A tryptophan in one helix of a LuxR C-terminal-related transcriptional regulator from Streptomycetaceae offered a broad aromatic face for a binder to lean against. The job was to refine a 93-residue helical minibinder aimed at this site. Every structure and outcome here came from computer prediction, and none was tested in the lab.

Target sequence: MSRPWEPTPGQPLTGRQQEFLQRTADGESWQQIGTAMGLTIGGVGSLSKQVLRKLDARSAAHAVCRGYESGLLGRKPRRPTAQQLSILTLAADGLSNAQIAERLGLPLHAVRNALHETFLLLGVTRRADAIDAARRAGLIPATLRSAA

Starting binder: MSIVEEIMEIVKKLPKKDFQEDFRDADENYFGDEDEITELSKKEREMLVELLVFVLVQKYEDEEEINKKAKKLQKMSAKELVKLFKKIVKALS

Co-folded model of the target and the binder:
Amino acid sequence: MSRPWEPTPGQPLTGRQQEFLQRTADGESWQQIGTAMGLTIGGVGSLSKQVLRKLDARSAAHAVCRGYESGLLGRKPRRPTAQQLSILTLAADGLSNAQIAERLGLPLHAVRNALHETFLLLGVTRRADAIDAARRAGLIPATLRSAA
Amino acid sequence: MSIVEEIMEIVKKLPKKDFQEDFRDADENYFGDEDEITELSKKEREMLVELLVFVLVQKYEDEEEINKKAKKLQKMSAKELVKLFKKIVKALS
């Protein structure tokens, strides 16, 4: 058992921890979360650590995935959101994560998290595989095959 | 010890697999040549500081201490932040 004053895996999330997890799942940056919850960046960081430990997660995206699995975030989406698909479409067009973030007015971390969640939803681990899978499923526009 | 050295010491001690997931689609070429970087957008700077604070919270638990170190990160130049980011990506790749 870990130290008694620290969160341990399997314990319920507090209301603040639940709110942090939901806002993370919604793609908010730590700056947005801090503003919304009245927390400094150190406070958001501390809260993130607590949530990761309670969910036995190693990253924000992993925590979100665990949140869906355990029912903390409600029903797991069966298909990527419209925003996730927009991000993946731009990635398929060759834009970098920074170019995507600028184009869509999103924090860069939100773009990375959205792509990671999309990879998990599509059962892949690589960007190219996610693009191919989404095209096969009709979730993003098909591209022309090579001219060969 | 500088904040850069402190962060690299934390990265060195963490399991590579755990940190690779946070940087999974990291591309060390994302920012281009760090010697040519003169500034970052507000959102780019916020992203880099957030990632670095995520590293700090692997070692530190106290909000006040984390905020003190985050202040040091926020004072770093764009070039320094990008250089540090690339060091971390290399250490995890």

At the outset, the binder's third helix laid Glu50, Val53 and Phe54 against that tryptophan, the target's Trp30. From the fourth helix, Glu63 and Asn67 hydrogen-bonded to target Thr40, while Asp22 in the second met target Ser59. Each change below was made to the binder and judged against the baseline, the best design up to that point.

With p.Glu61Asp, the modelled interaction stayed about the same. This loop position had no lasting contact as glutamate, while the shorter aspartate formed salt bridges to target Arg3 and Lys49. The pairing brought no clear benefit, and the change was dropped.

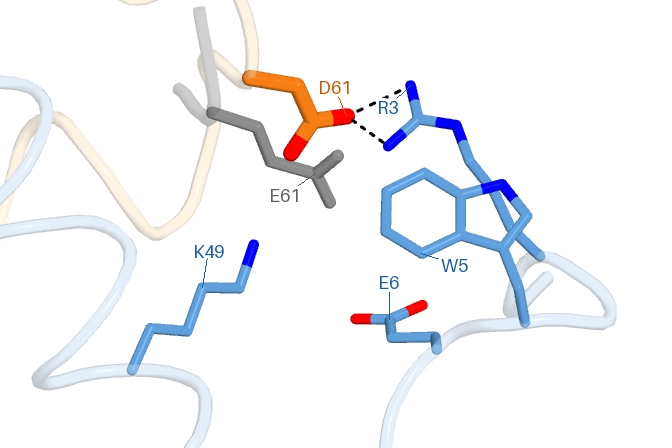
The p.Glu61Asp change near target Arg3 and Lys49, with the old side chain gray, the new one orange and target residues blue. Each close-up shows one of several predicted models, with close polar atoms joined by dashes; some don't hold up in repeat predictions, and the text doesn't count them.

The p.Leu51Tyr + p.Ile66His design was less likely to bind, by the model. Leu51 in the third helix had made no regular target contact, and Ile66 in the fourth had rested on target Gly42. Afterwards the binder could not be placed reliably. Swapping aliphatic side chains for polar rings may have upset the fold or the interface, but neither change was tested alone.

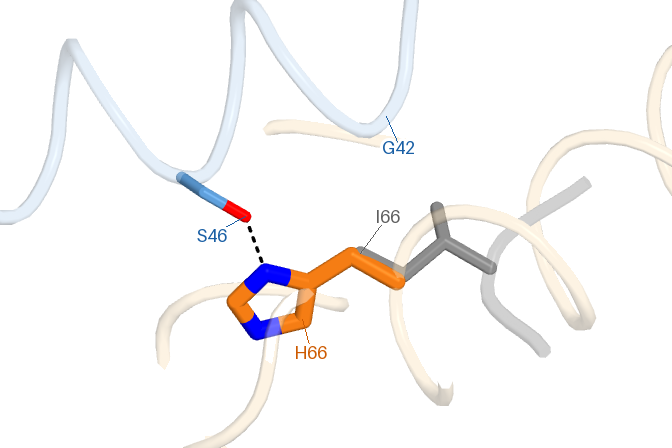
The p.Ile66His change beside target Gly42 and Ser46.

The predicted interaction got stronger with p.Met47Arg, which became the baseline. Neither side chain held a consistent target contact from this third-helix position, so the contacts did not explain the gain.

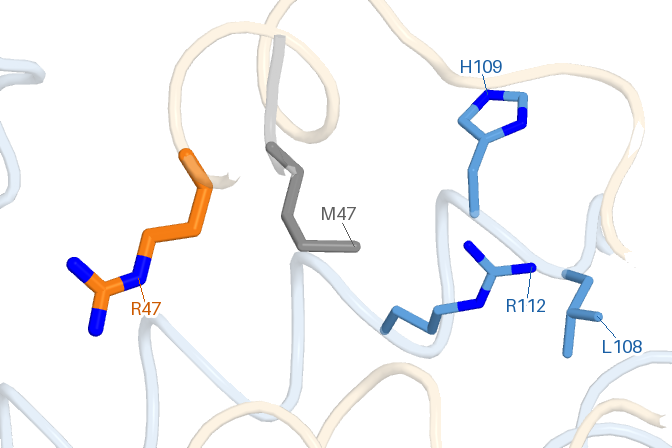
The p.Met47Arg change with target Leu108, His109 and Arg112.

Adding p.Asp25Glu made binding more likely, by the model, and it too was kept. Asp25 in the second helix had only grazed target Thr125, whereas Glu25 hydrogen-bonded to target Ser59. An extra methylene probably gave the same negative charge enough reach to find a partner.

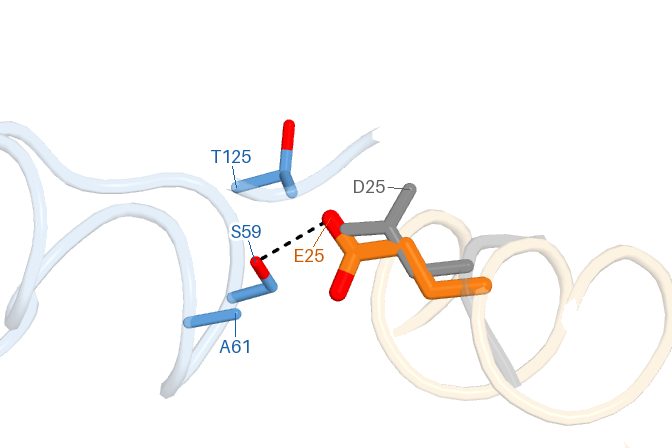
The p.Asp25Glu change with target Ser59, Ala61 and Thr125.

For p.Gln58Leu, the prediction hardly moved. Leucine, on the third helix, settled against target Lys49, whose long hydrocarbon stem can suit a nonpolar neighbor; glutamine had only brushed it. However, binder Val57 lost its backbone hydrogen bond to that lysine. Gains and losses may have cancelled, and Gln58 stayed.

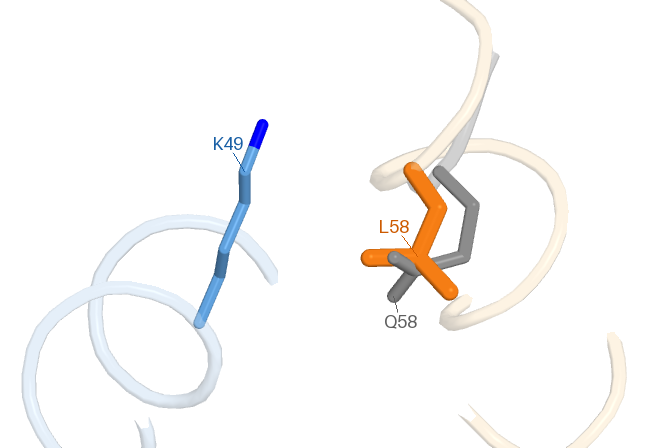
The p.Gln58Leu change next to target Lys49.

Repeated on the updated baseline, p.Glu61Asp again left the modelled interaction essentially unchanged. This time the aspartate found no regular partner, suggesting that its earlier salt bridges were incidental. Binder Asn29 and Tyr30 gained backbone hydrogen bonds to the target, but the baseline stood.

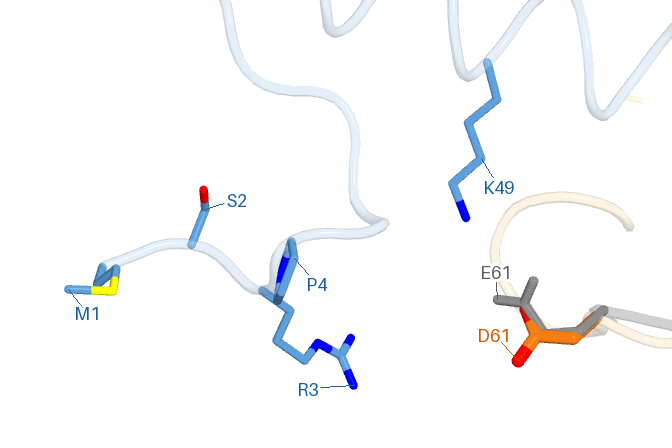
The p.Glu61Asp change with target Met1 through Pro4 and Lys49.

The p.Arg24Asp design was about as likely to bind as the baseline, by the model. Arg24 in the second helix had sat close to target Arg126, positive against positive. Aspartate removed that pairing without forming a salt bridge of its own, though binder Glu21 gained one with target Arg58. The repulsion apparently cost little, and Arg24 remained.

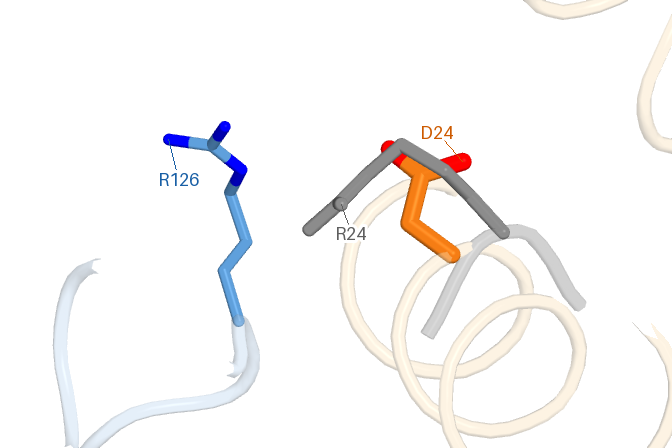
The p.Arg24Asp change near target Arg126.

The modelled interaction got weaker with p.Phe54Ser + p.Glu61Tyr. Phe54 had lain against target Trp30, Ser48, Lys49 and Leu52, while the small, polar serine kept only a faint touch on Trp30. Position 61 stayed out of contact with either residue. Lost hydrophobic cover was the likelier cause, though the pair could not prove it, and both changes were discarded.

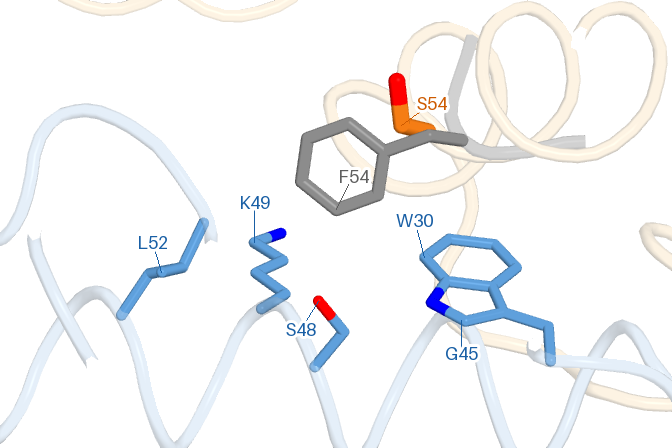
The p.Phe54Ser change among target Trp30, Gly45, Ser48, Lys49 and Leu52.

Reversing a charge with p.Lys43Glu made no appreciable difference to the prediction. From the third helix, Lys43 had hydrogen-bonded to the backbone of target Gly27 and formed a salt bridge with target Glu117. Glutamate did neither, so those links seemed dispensable, perhaps because exposed polar groups are nearly as well served by water. The baseline kept its lysine.

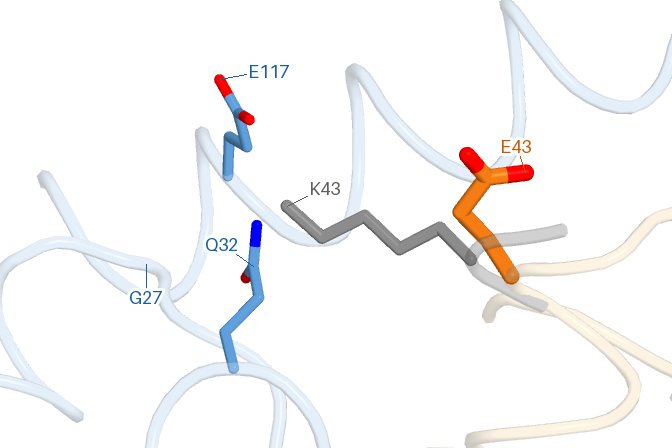
The p.Lys43Glu change with target Gly27, Gln32 and Glu117.

With p.Arg24Tyr, binding was neither more nor less likely, by the model. Like aspartate, tyrosine removed the positive charge near target Arg126 and made no lasting contact itself. Positive, negative and aromatic residues had now fared alike here, and the baseline was retained.

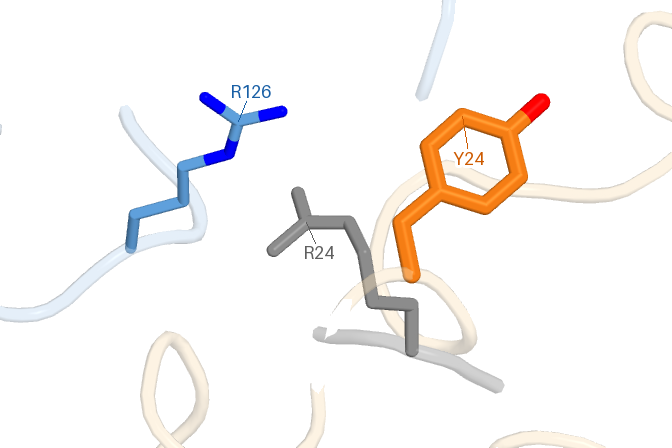
The p.Arg24Tyr change near target Arg126.

The combination p.Gln58Leu + p.Glu61Asp left the predicted interaction level. Leu58 again leaned on target Lys49, Val57 again lost its backbone hydrogen bond, and Asp61 had no regular partner. Two individually neutral changes stayed neutral together, and neither was adopted.

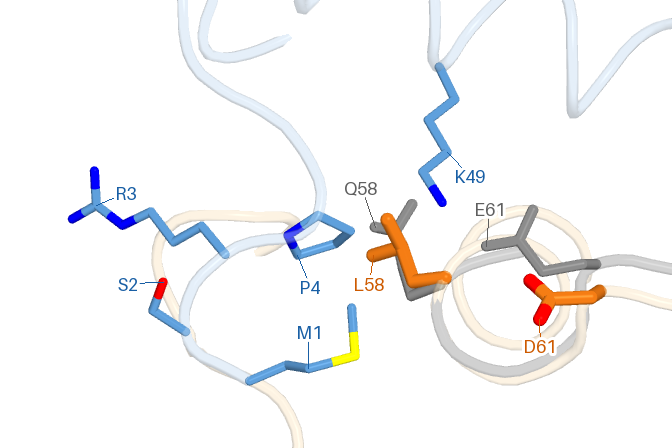
The p.Gln58Leu + p.Glu61Asp changes with target Met1 through Pro4 and Lys49.

Binding became less likely, by the model, with p.Ser41Asn + p.Asn67Leu. In a binder loop, Ser41 had nestled against target His109, which the larger asparagine only skimmed. Asn67 had hydrogen-bonded to target Thr40 and the backbone of Gly42, bonds that a leucine side chain cannot make. Either loss could have mattered, and the pair was set aside.

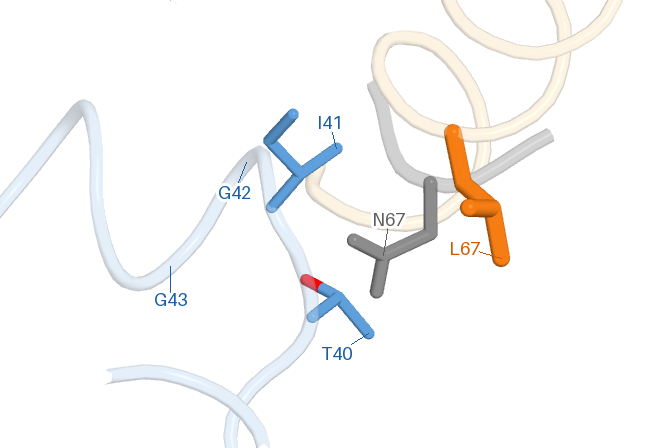
The p.Asn67Leu change with target Thr40, Ile41, Gly42 and Gly43.

The p.Glu34Arg change weakened the modelled interaction. Glu34, in a loop, had touched target Leu108 and formed a salt bridge with target Arg112. Arginine kept neither contact, and binder Asn29 and Glu46 also lost hydrogen bonds. A positive charge probably sat poorly near Arg112 and shifted its surroundings, so Glu34 stayed.

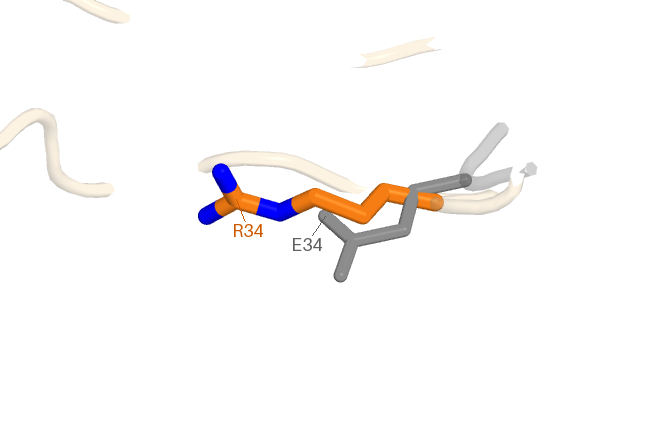
The p.Glu34Arg change, with the old binder laid onto the new pose and no target residue close enough to draw.

For p.Phe31Asp + p.Val57Tyr, the predicted interaction got weaker. Phe31 in the second helix had lain against target Arg112, and aspartate lost that contact despite its complementary charge. Val57 had fitted against target Gly45 and Lys49; the bulkier tyrosine reached Gly42, Gly45 and Ser46 instead, hydrogen-bonding to the Gly42 backbone. Meanwhile, binder Phe54 lost its hold on target Trp30. Tyrosine may have pushed the third helix out of place, but the blame could not be divided, and both changes were dropped.

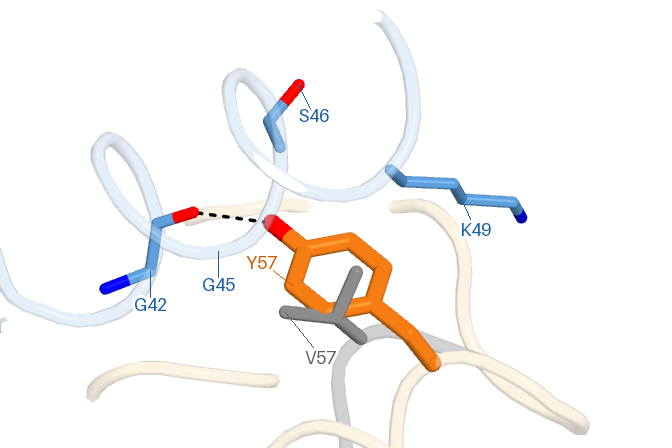
The p.Val57Tyr change with target Gly42, Gly45, Ser46 and Lys49.

The p.Glu44Asp + p.Phe54Met design was more likely to bind, by the model, and became the baseline. On the third helix, Asp44 kept the salt bridge to target Arg112 but gave up the contact with His109. Met54 still covered target Trp30, though not the phenylalanine's other neighbors. Elsewhere, binder Lys17 and Glu21 gained salt bridges to target Asp56 and Arg58, while Glu34 lost its bridge to Arg112. A flexible hydrophobic side chain may have let the binder settle differently, but neither change could be credited alone.

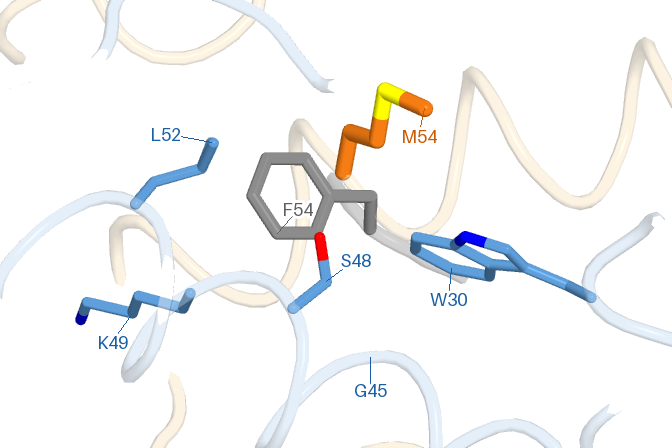
The p.Phe54Met change among target Trp30, Gly45, Ser48, Lys49 and Leu52.

With p.Gln58Leu + p.Asn67Asp, the modelled interaction held roughly steady. Leu58 only lightly met target Lys49 and Arg53. Asp67 preserved the asparagine's hydrogen bonds to target Thr40 and the Gly42 backbone, although binder Glu63 lost its bond to Thr40. A short hydrogen-bond acceptor seemed sufficient at position 67, and the baseline did not change.

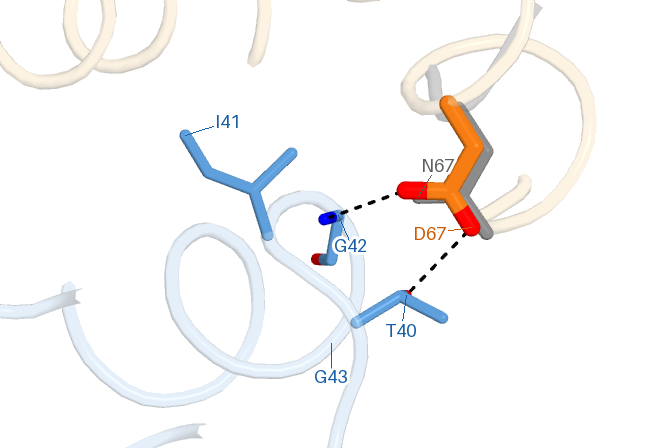
The p.Asn67Asp change with target Thr40, Ile41, Gly42 and Gly43.

The best design overall carried p.Asp25Glu + p.Glu44Asp + p.Met47Arg + p.Phe54Met. By the model, it was far more likely to bind than the starting binder, and its interface was predicted with confidence.

Final binder: MSIVEEIMEIVKKLPKKDFQEDFREADENYFGDEDEITELSKKDRERLVELLVMVLVQKYEDEEEINKKAKKLQKMSAKELVKLFKKIVKALS

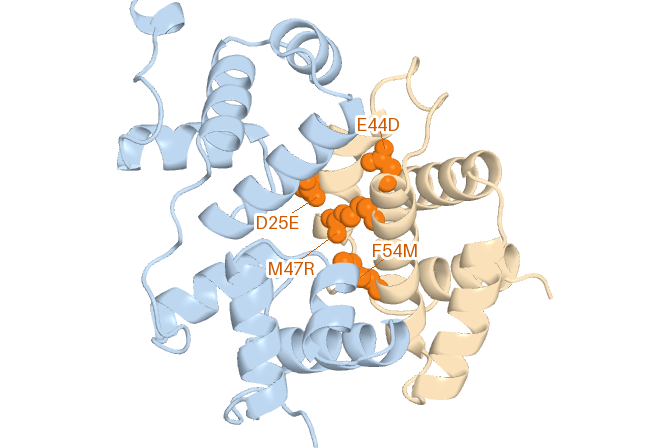
The final complex, with the target pale blue, the binder pale orange and side chains that differ from the start as orange spheres.

The predictions favored a binder that covered target Trp30, with Glu50 hydrogen-bonding to it and hydrophobic residues at binder positions 53 and 54. Methionine served at 54, whereas serine appeared in a weaker predicted design. Beside the target's glycine-rich helix, they favored keeping compact Val57 and Ile66, with Glu63 and a short acceptor, asparagine or aspartate, at 67 to meet target Thr40.

Around target Arg112, the best design placed an acid at binder position 44, along with contacts from Asn29 and Tyr30. Its Glu25 and Arg47, each a predicted gain alone, ended up against target His116, while Lys17 and Glu21 matched the charges of target Asp56 and Arg58. Positions 24, 43, 58 and 61 tolerated the substitutions tried alone.

The clearest thing to avoid, by the model, was arginine at binder position 34. On the less certain evidence of paired changes, the predictions also favored keeping Ser41, Phe31 and Leu51, avoiding bulky rings at 57 and 66, and keeping nonpolar side chains out of position 67.